Our target was a toxin from Gammaproteobacteria, or possibly one domain of it, with this sequence: MAKDKLEWSSEKNDPLKRQRGLCFEDVETAIETGDYIEDLPHPNLDRYPNQRMLIVEIDGYVCAVPYVRNGNTRFLKTIFRSRKLKRLFTK

The binding site spanned strands, helices and loops, and combined hydrophobic side chains with many lysines and arginines. Facing it was a 93-residue minibinder, which started as: PSAAAKAGLRALRSFLERMANDPAFTASFKQWIEIMIAAVEGLLDADEDPEDDATPEGLDEILRDSVGDDPDFGSKGLTFDKLKSYVDFIKSN

Computed backbone of the complex, before any changes:
């Protein structure tokens, strides 16, 4: 069984690092260690069967990470961090 | 955010809350709507909590990826064009 490969755009990752202190490598670590909170399918599976949303905790913040799955590859689109997400996904 | 932008954000939140409360939608759909609401509320509270990453560009990206490019959600009242119009208004104000 092959592990999913993770990909992302450096043009997206670099501003996340410089301006927000966030990076896709931290998401990769959470996926590899199983430390993500949720991996949500798109609600319209008939139309968007490969669009998904990861919910992960990074540095104490709950983040939403939209991604597209292409076979065994997950392409990470962005990282959205908000304290409001913590209330939705923690107890 | 300006008073006009906050009014746009509140209108968008009300629209999303109506969608989240529609019993025709699955639990998975409601959960994605709640994430969109969290993004909107982050922008509304940005003056009070500068450590949130809630920006108009971040909101646009979450909404676009949640609905996709196609208005299939239009049969359920949530369309990409409707969401884009809110975001474009917010970004302009």
């Amino acid at each position: 069984m092959a592990k999913d490969k993770l990909e992302w755009s450096s043009e997206k990752n670099d501003p996340l690092k410089r301006q927000r202190g966030l990076c896709f490598e931290d998401v990769e670590t959470a996926i590899e260690t199983g430390d993500y909170i949720e991996d949500l399918p798109h609600p319209n599976l008939d139309r968007y069967p490969n669009q998904r949303m990861l919910i992960v905790e990074i540095d104490g913040y709950v983040c939403a990470v939209p991604y597209v799955r292409n076979g065994n590859t997950r392409f990470l689109k962005t990282i959205f961090r908000s304290r409001k997400l913590k209330r939705l996904f923690t107890k | 955010p300006s008073a006009a932008a906050k009014a746009g954000l509140r209108a968008l939140r009300s629209f999303l809350e109506r969608m989240a409360n529609d019993p025709a939608f699955t639990a998975s759909f409601k959960q994605w709507i709640e994430i969109m609401i969290a993004a909107v509320e982050g922008l509304l509270d940005a003056d009070e909590d500068p450590e949130d990453d809630a920006t108009p560009e971040g909101l646009d990206e979450i909404l676009r990826d949640s609905v996709g490019d196609d208005p299939d959600f239009g049969s359920k009242g949530l369309t990409f064009d409707k969401l884009k119009s809110y975001v474009d208004f917010i970004k302009s104000n």

Every structure and every shift in binding described here came from computation, and none was checked by experiment. Each variant was made from, and compared with, the best design so far, which I'll call the template.

## Variant 1: F73T

We began with F73T, in the binder's fourth helix, where the phenylalanine had rested against the target's H42 and N44. Predicted binding was about the same. Threonine made no lasting contact, so the ring was probably dispensable. The starting design remained the template.

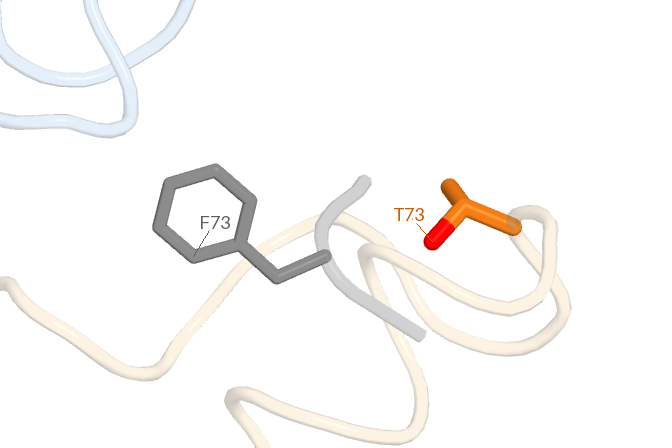
F73T, with the old side chain gray and the new one orange; target residues, blue in close-ups, were too distant to draw. Here and below, any dashes link polar atoms that lie close in one sampled model; the text counts only contacts that most of the models share.

## Variant 2: E61Q

In helix 3, E61Q neutralized a glutamate that had formed a salt bridge with target K12 and touched T78. This left predicted binding essentially unchanged. The glutamine lay against target K77 instead, suggesting that the bridge was replaceable.

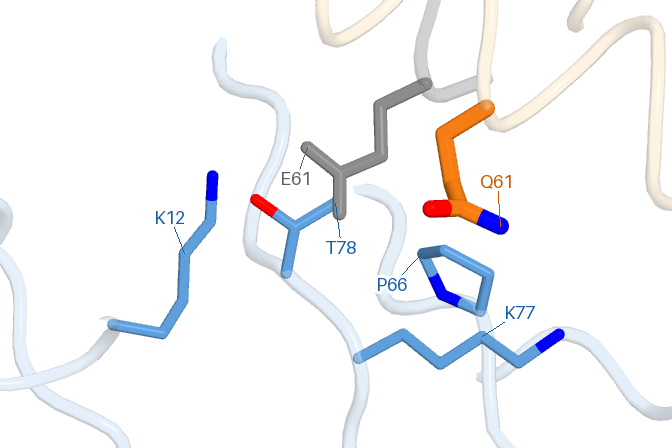
E61Q beside target K12, P66, K77 and T78.

## Variant 3: D45Y and D65F

Here two aspartates became aromatic. D45Y, in helix 2, replaced a salt-bridge partner of target K84, while D65F, in helix 3, replaced one of K77 that also touched P66.

The pair was predicted to improve binding and became the template. Y45 had no steady partner, but F65 reached across the target's Q51, R52, M53, P66, Y67 and K77. Covering that strand surface with a hydrophobic ring was the likely benefit, although neither change was tested alone.

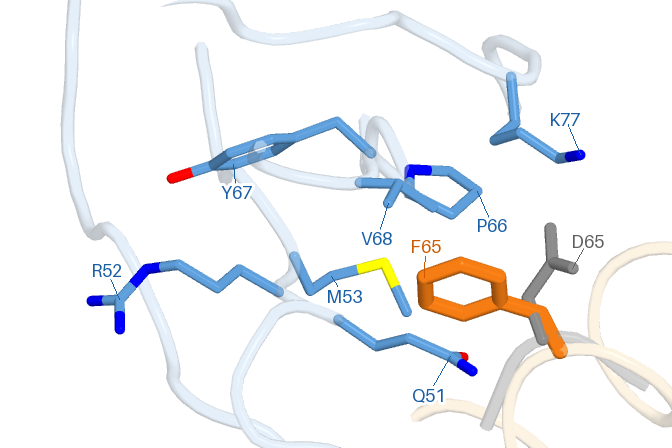
D65F among target Q51, R52, M53, P66, Y67, V68 and K77.

## Variant 4: G58Q

G58Q put a side chain on a helix 3 glycine that had no regular contact with the target. Predicted binding was much stronger, and the change was carried forward.

The glutamine hydrogen-bonded to target R20, T78 and the backbone of I79. An amide can both donate and accept hydrogen bonds, which probably suited this polar spot. Replacing a flexible glycine may also have steadied the helix.

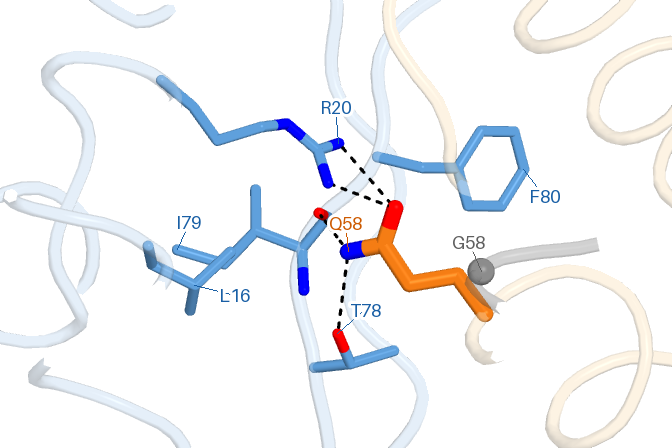
G58Q with target L16, R20, T78, I79 and F80.

## Variant 5: A38Q and F65Y

A38Q enlarged a helix 2 alanine that had nestled against target K84 and L85, its backbone hydrogen-bonded to S82. Alongside it, F65Y added a hydroxyl to the ring covering the target's strands.

Together they were predicted to impair binding severely, so the template stayed. Q38 added contacts with target F80 and L88 but lost the S82 bond. Y65 gained V68 and a backbone hydrogen bond to H42, but left R52, M53, P66 and Y67. Crowding at 38, a poorly accommodated hydroxyl at 65, or both could have been responsible.

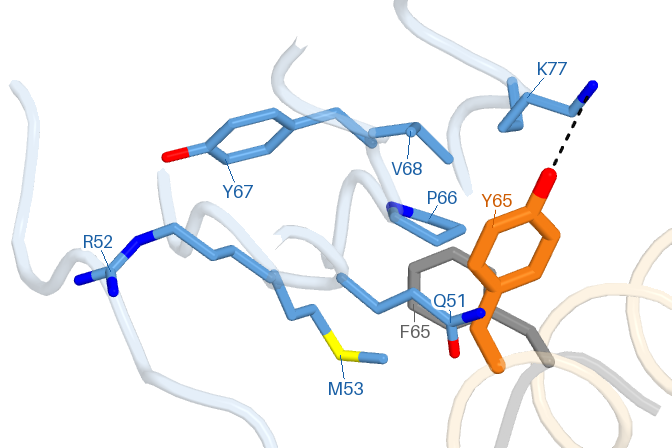
F65Y among target Q51, R52, M53, P66, Y67, V68 and K77.

## Variant 6: F29Q and E51Q

F29Q removed a helix 2 ring from target P43 and N44. E51Q, in the loop between helices 2 and 3, neutralized a residue that had paired with target K86, touched Y61 and R83, and bonded backbone to backbone with S82.

Predicted binding was stronger, making this the new template. Q29 kept only P43, and Q51 kept everything except the salt bridge. Binder W32 gained a hydrogen bond to the backbone of target P41 while losing L40. These contacts did not clearly explain the gain, and neither change could be credited separately.

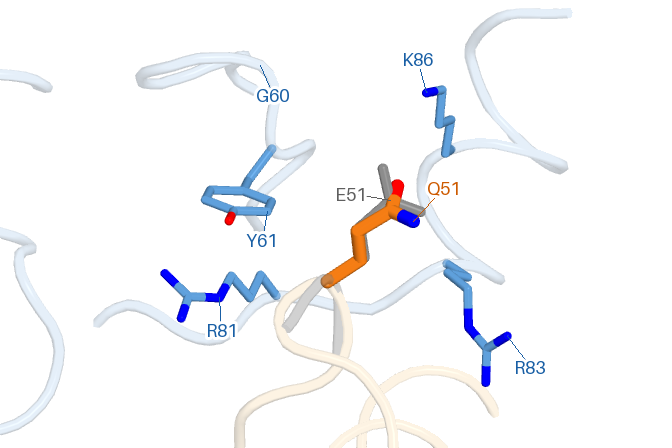
E51Q near target Y61, R81, R83 and K86.

## Variant 7: D72E

In helix 4, D72E lengthened an acid that had hydrogen-bonded to target N44. The change was predicted to make little difference to binding. Glutamate still touched N44 without the bond, which therefore seemed to matter little.

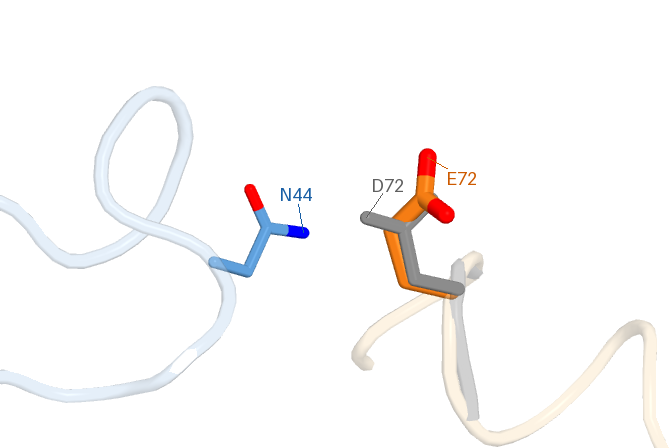
D72E next to target N44.

## Variant 8: E41D and E61I

E41D shortened a helix 2 side chain that had touched target K84 and paired with R87. E61I replaced the glutamate contacting K12 and T78. Predicted binding held level. D41 only grazed its former partners, and I61 retained just T78, so neither salt bridge appeared essential.

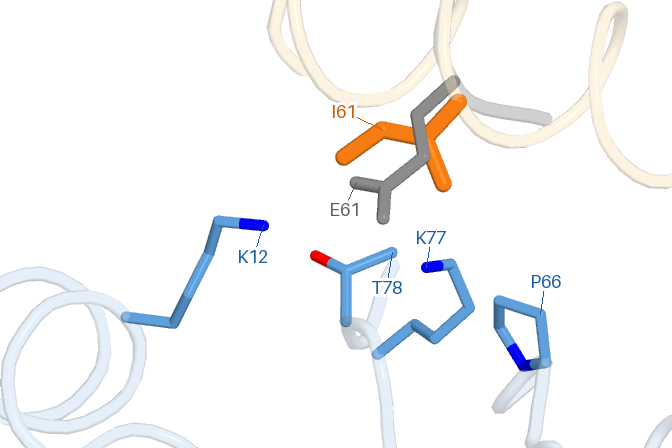
E61I beside target K12, P66, K77 and T78.

## Variant 9: P50V

Back in the loop, P50V replaced a proline whose backbone had hydrogen-bonded to target R81. There was no appreciable shift in predicted binding. Valine added a contact with target Y61 and preserved the backbone bond, which evidently did not require proline's ring.

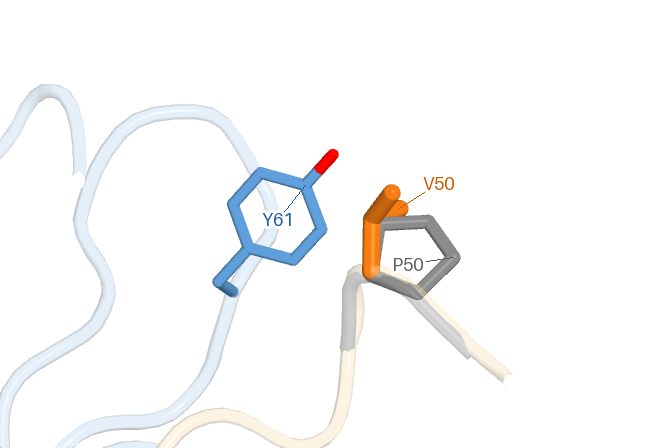
P50V next to target Y61.

## Variant 10: E34R

What about reversing a charge? E34R altered a helix 2 residue that had leaned on target L88 and formed a salt bridge with K84. Predicted binding stayed comparable. Arginine lost K84 but kept L88, perhaps because its hydrocarbon stem served as well as glutamate's.

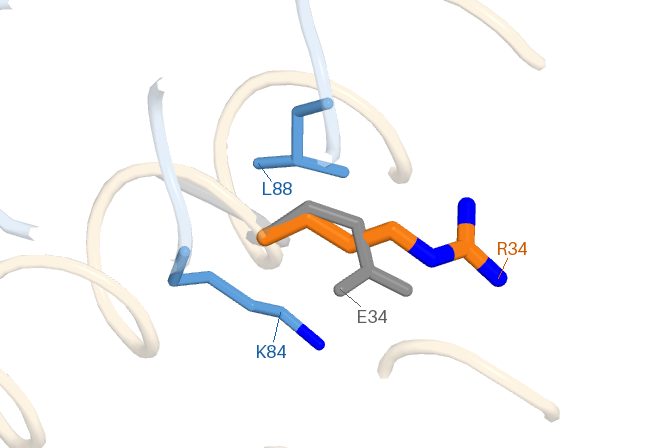
E34R with target K84 and L88.

## Variant 11: Q51E and A54V

Q51E restored the loop glutamate at a position contacting target Y61, S82 and R83, while A54V enlarged a loop alanine that had only brushed F80. The combination was predicted to be neutral for binding.

The salt bridge to target K86 returned, and V54 settled against F80, although binder E41 lost its contact with K84 and I62 its contact with P66. The gains and losses may have cancelled.

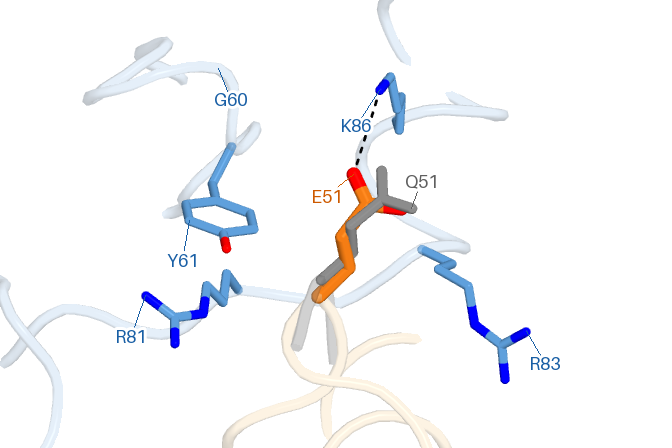
Q51E near target Y61, R81, R83 and K86.

## Variant 12: Q29E and D60L

Q29E placed a charge on the helix 2 residue touching target P43, and D60L removed one from a helix 3 position with no stable target contact. Predicted binding resembled the template's. E29 still met P43 and L60 stayed unengaged, suggesting little preference for charge at either position.

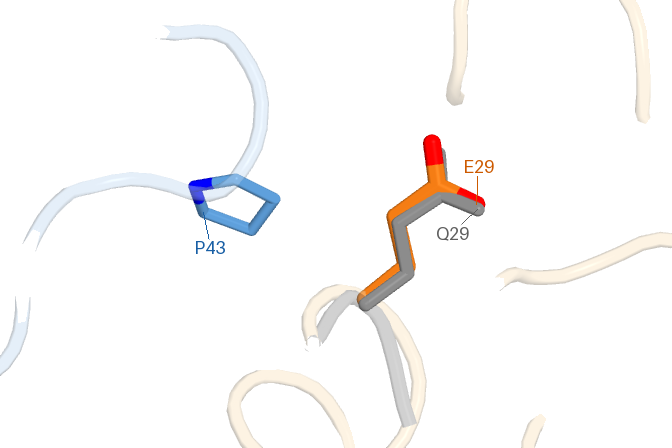
Q29E next to target P43.

## Variant 13: S28F and T55D

S28F enlarged another helix 2 neighbor of target P43, and T55D changed a loop threonine that had skimmed R20. Predicted binding hardly moved. F28 kept the P43 contact, and D55 formed a salt bridge with R20. The cost of stripping water from those charges may have offset their attraction.

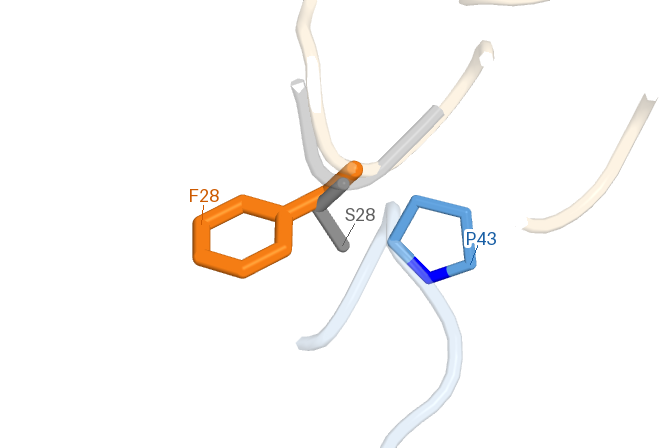
S28F next to target P43.

## Variant 14: A38T and D53W

A38T introduced a branched side chain at the helix 2 alanine beside target S82, K84 and L85. D53W replaced a loop aspartate that had formed salt bridges with both R20 and R81, plus a backbone-to-backbone hydrogen bond with R81.

Predicted binding was far weaker, and neither change was kept. T38 touched target F80 and L85 but lost S82 and K84. W53 stayed against R20, hydrogen-bonding through its backbone, but both bridges and its R81 bond disappeared. Losing an acid shared by two arginines was plausibly costly. Notice, though, that both variants enlarging A38 fared badly, and neither isolated the cause.

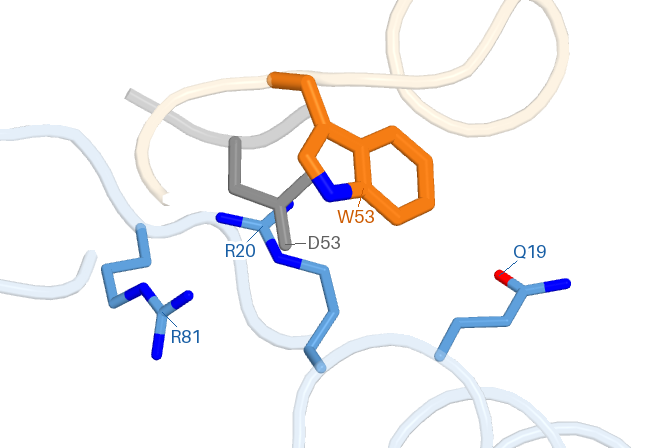
D53W with target Q19, R20 and R81.

## Variant 15: E34L and F73H

E34L removed the helix 2 acid contacting target K84 and L88, while F73H swapped the helix 4 ring, by then resting on P43. Binding was predicted to remain similar. Leucine kept L88 alone and histidine found no consistent partner, echoing the earlier tolerance at both positions.

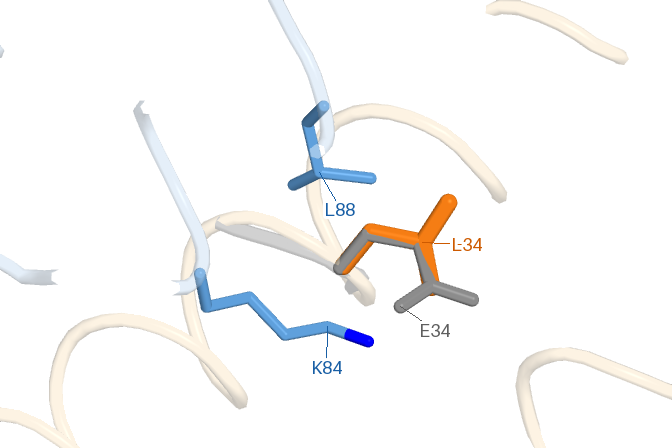
E34L with target K84 and L88.

## Variant 16: D49H

D49H replaced a loop aspartate that had formed a salt bridge with target R83. Predicted binding was neither clearly stronger nor weaker. Histidine stayed against R83 and hydrogen-bonded to it, possibly compensating for the lost charge pair.

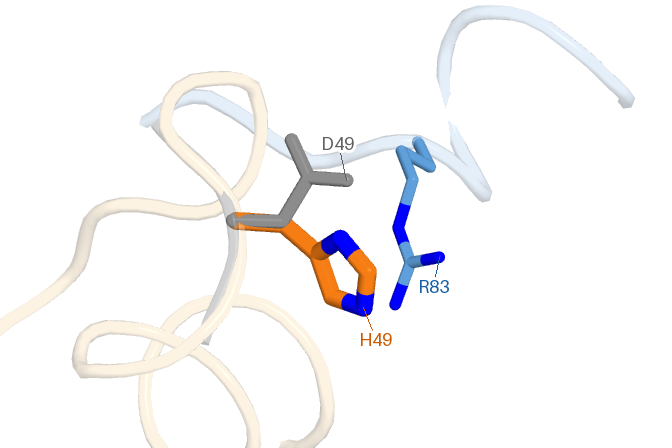
D49H next to target R83.

## Variant 17: G68N

In the loop after helix 3, G68N changed a glycine at the fringe of target Y48. Predicted binding was effectively unaltered. Asparagine also made only glancing contact, so it apparently added nothing useful.

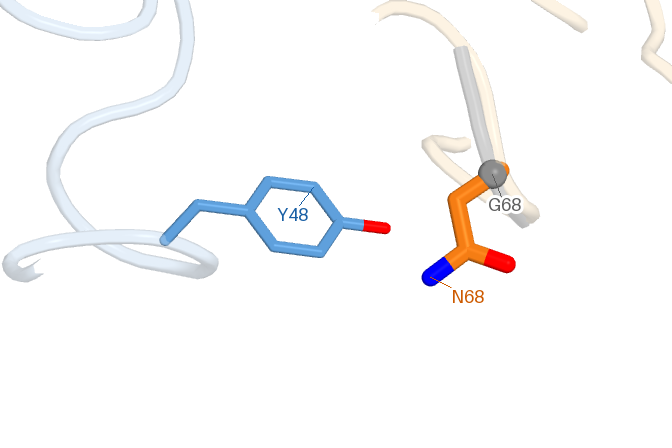
G68N next to target Y48.

## The design and its interface

The best design overall was variant 6, carrying F29Q, D45Y, E51Q, G58Q and D65F. Its interface was confidently modelled, and its predicted binding was far stronger than the starting design's. Its sequence was: PSAAAKAGLRALRSFLERMANDPAFTASQKQWIEIMIAAVEGLLYADEDPQDDATPEQLDEILRFSVGDDPDFGSKGLTFDKLKSYVDFIKSN

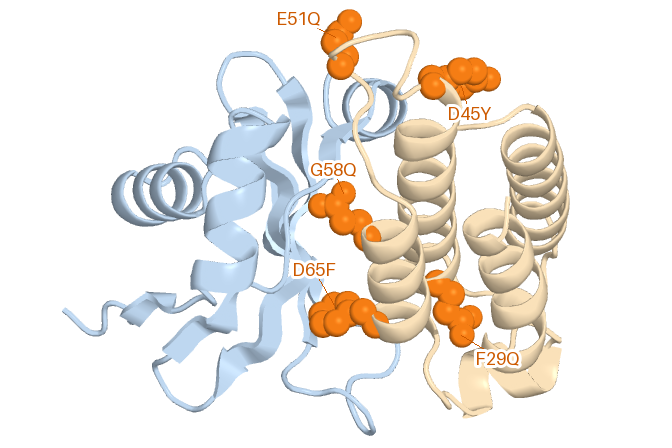
The final complex, with the target pale blue, the binder pale orange and side chains differing from the start as orange spheres.

So what did this target want from a binder? Most clearly, the predictions favored glutamine at 58, hydrogen-bonding to target T78 and the I79 backbone. They also favored phenylalanine at 65, over target M53 and P66, although that evidence came from paired changes. Binder W32, I35, A39 and I62 supplied further hydrophobic contacts but were never varied.

The favored designs kept a small alanine at 38, against target K84 and L85, and an aspartate at 53, pairing with R20 and R81. Binder positions 50 and 51 held on through backbone hydrogen bonds that survived side-chain swaps. Positions 34, 41, 49, 61 and 73 also tolerated substitution, and extra salt bridges brought no clear reward despite the basic site.

What the predictions argued against was a larger residue at 38 combined with either tyrosine at 65 or tryptophan at 53. They favored keeping 38 small, 53 acidic, 58 an amide and 65 a nonpolar ring.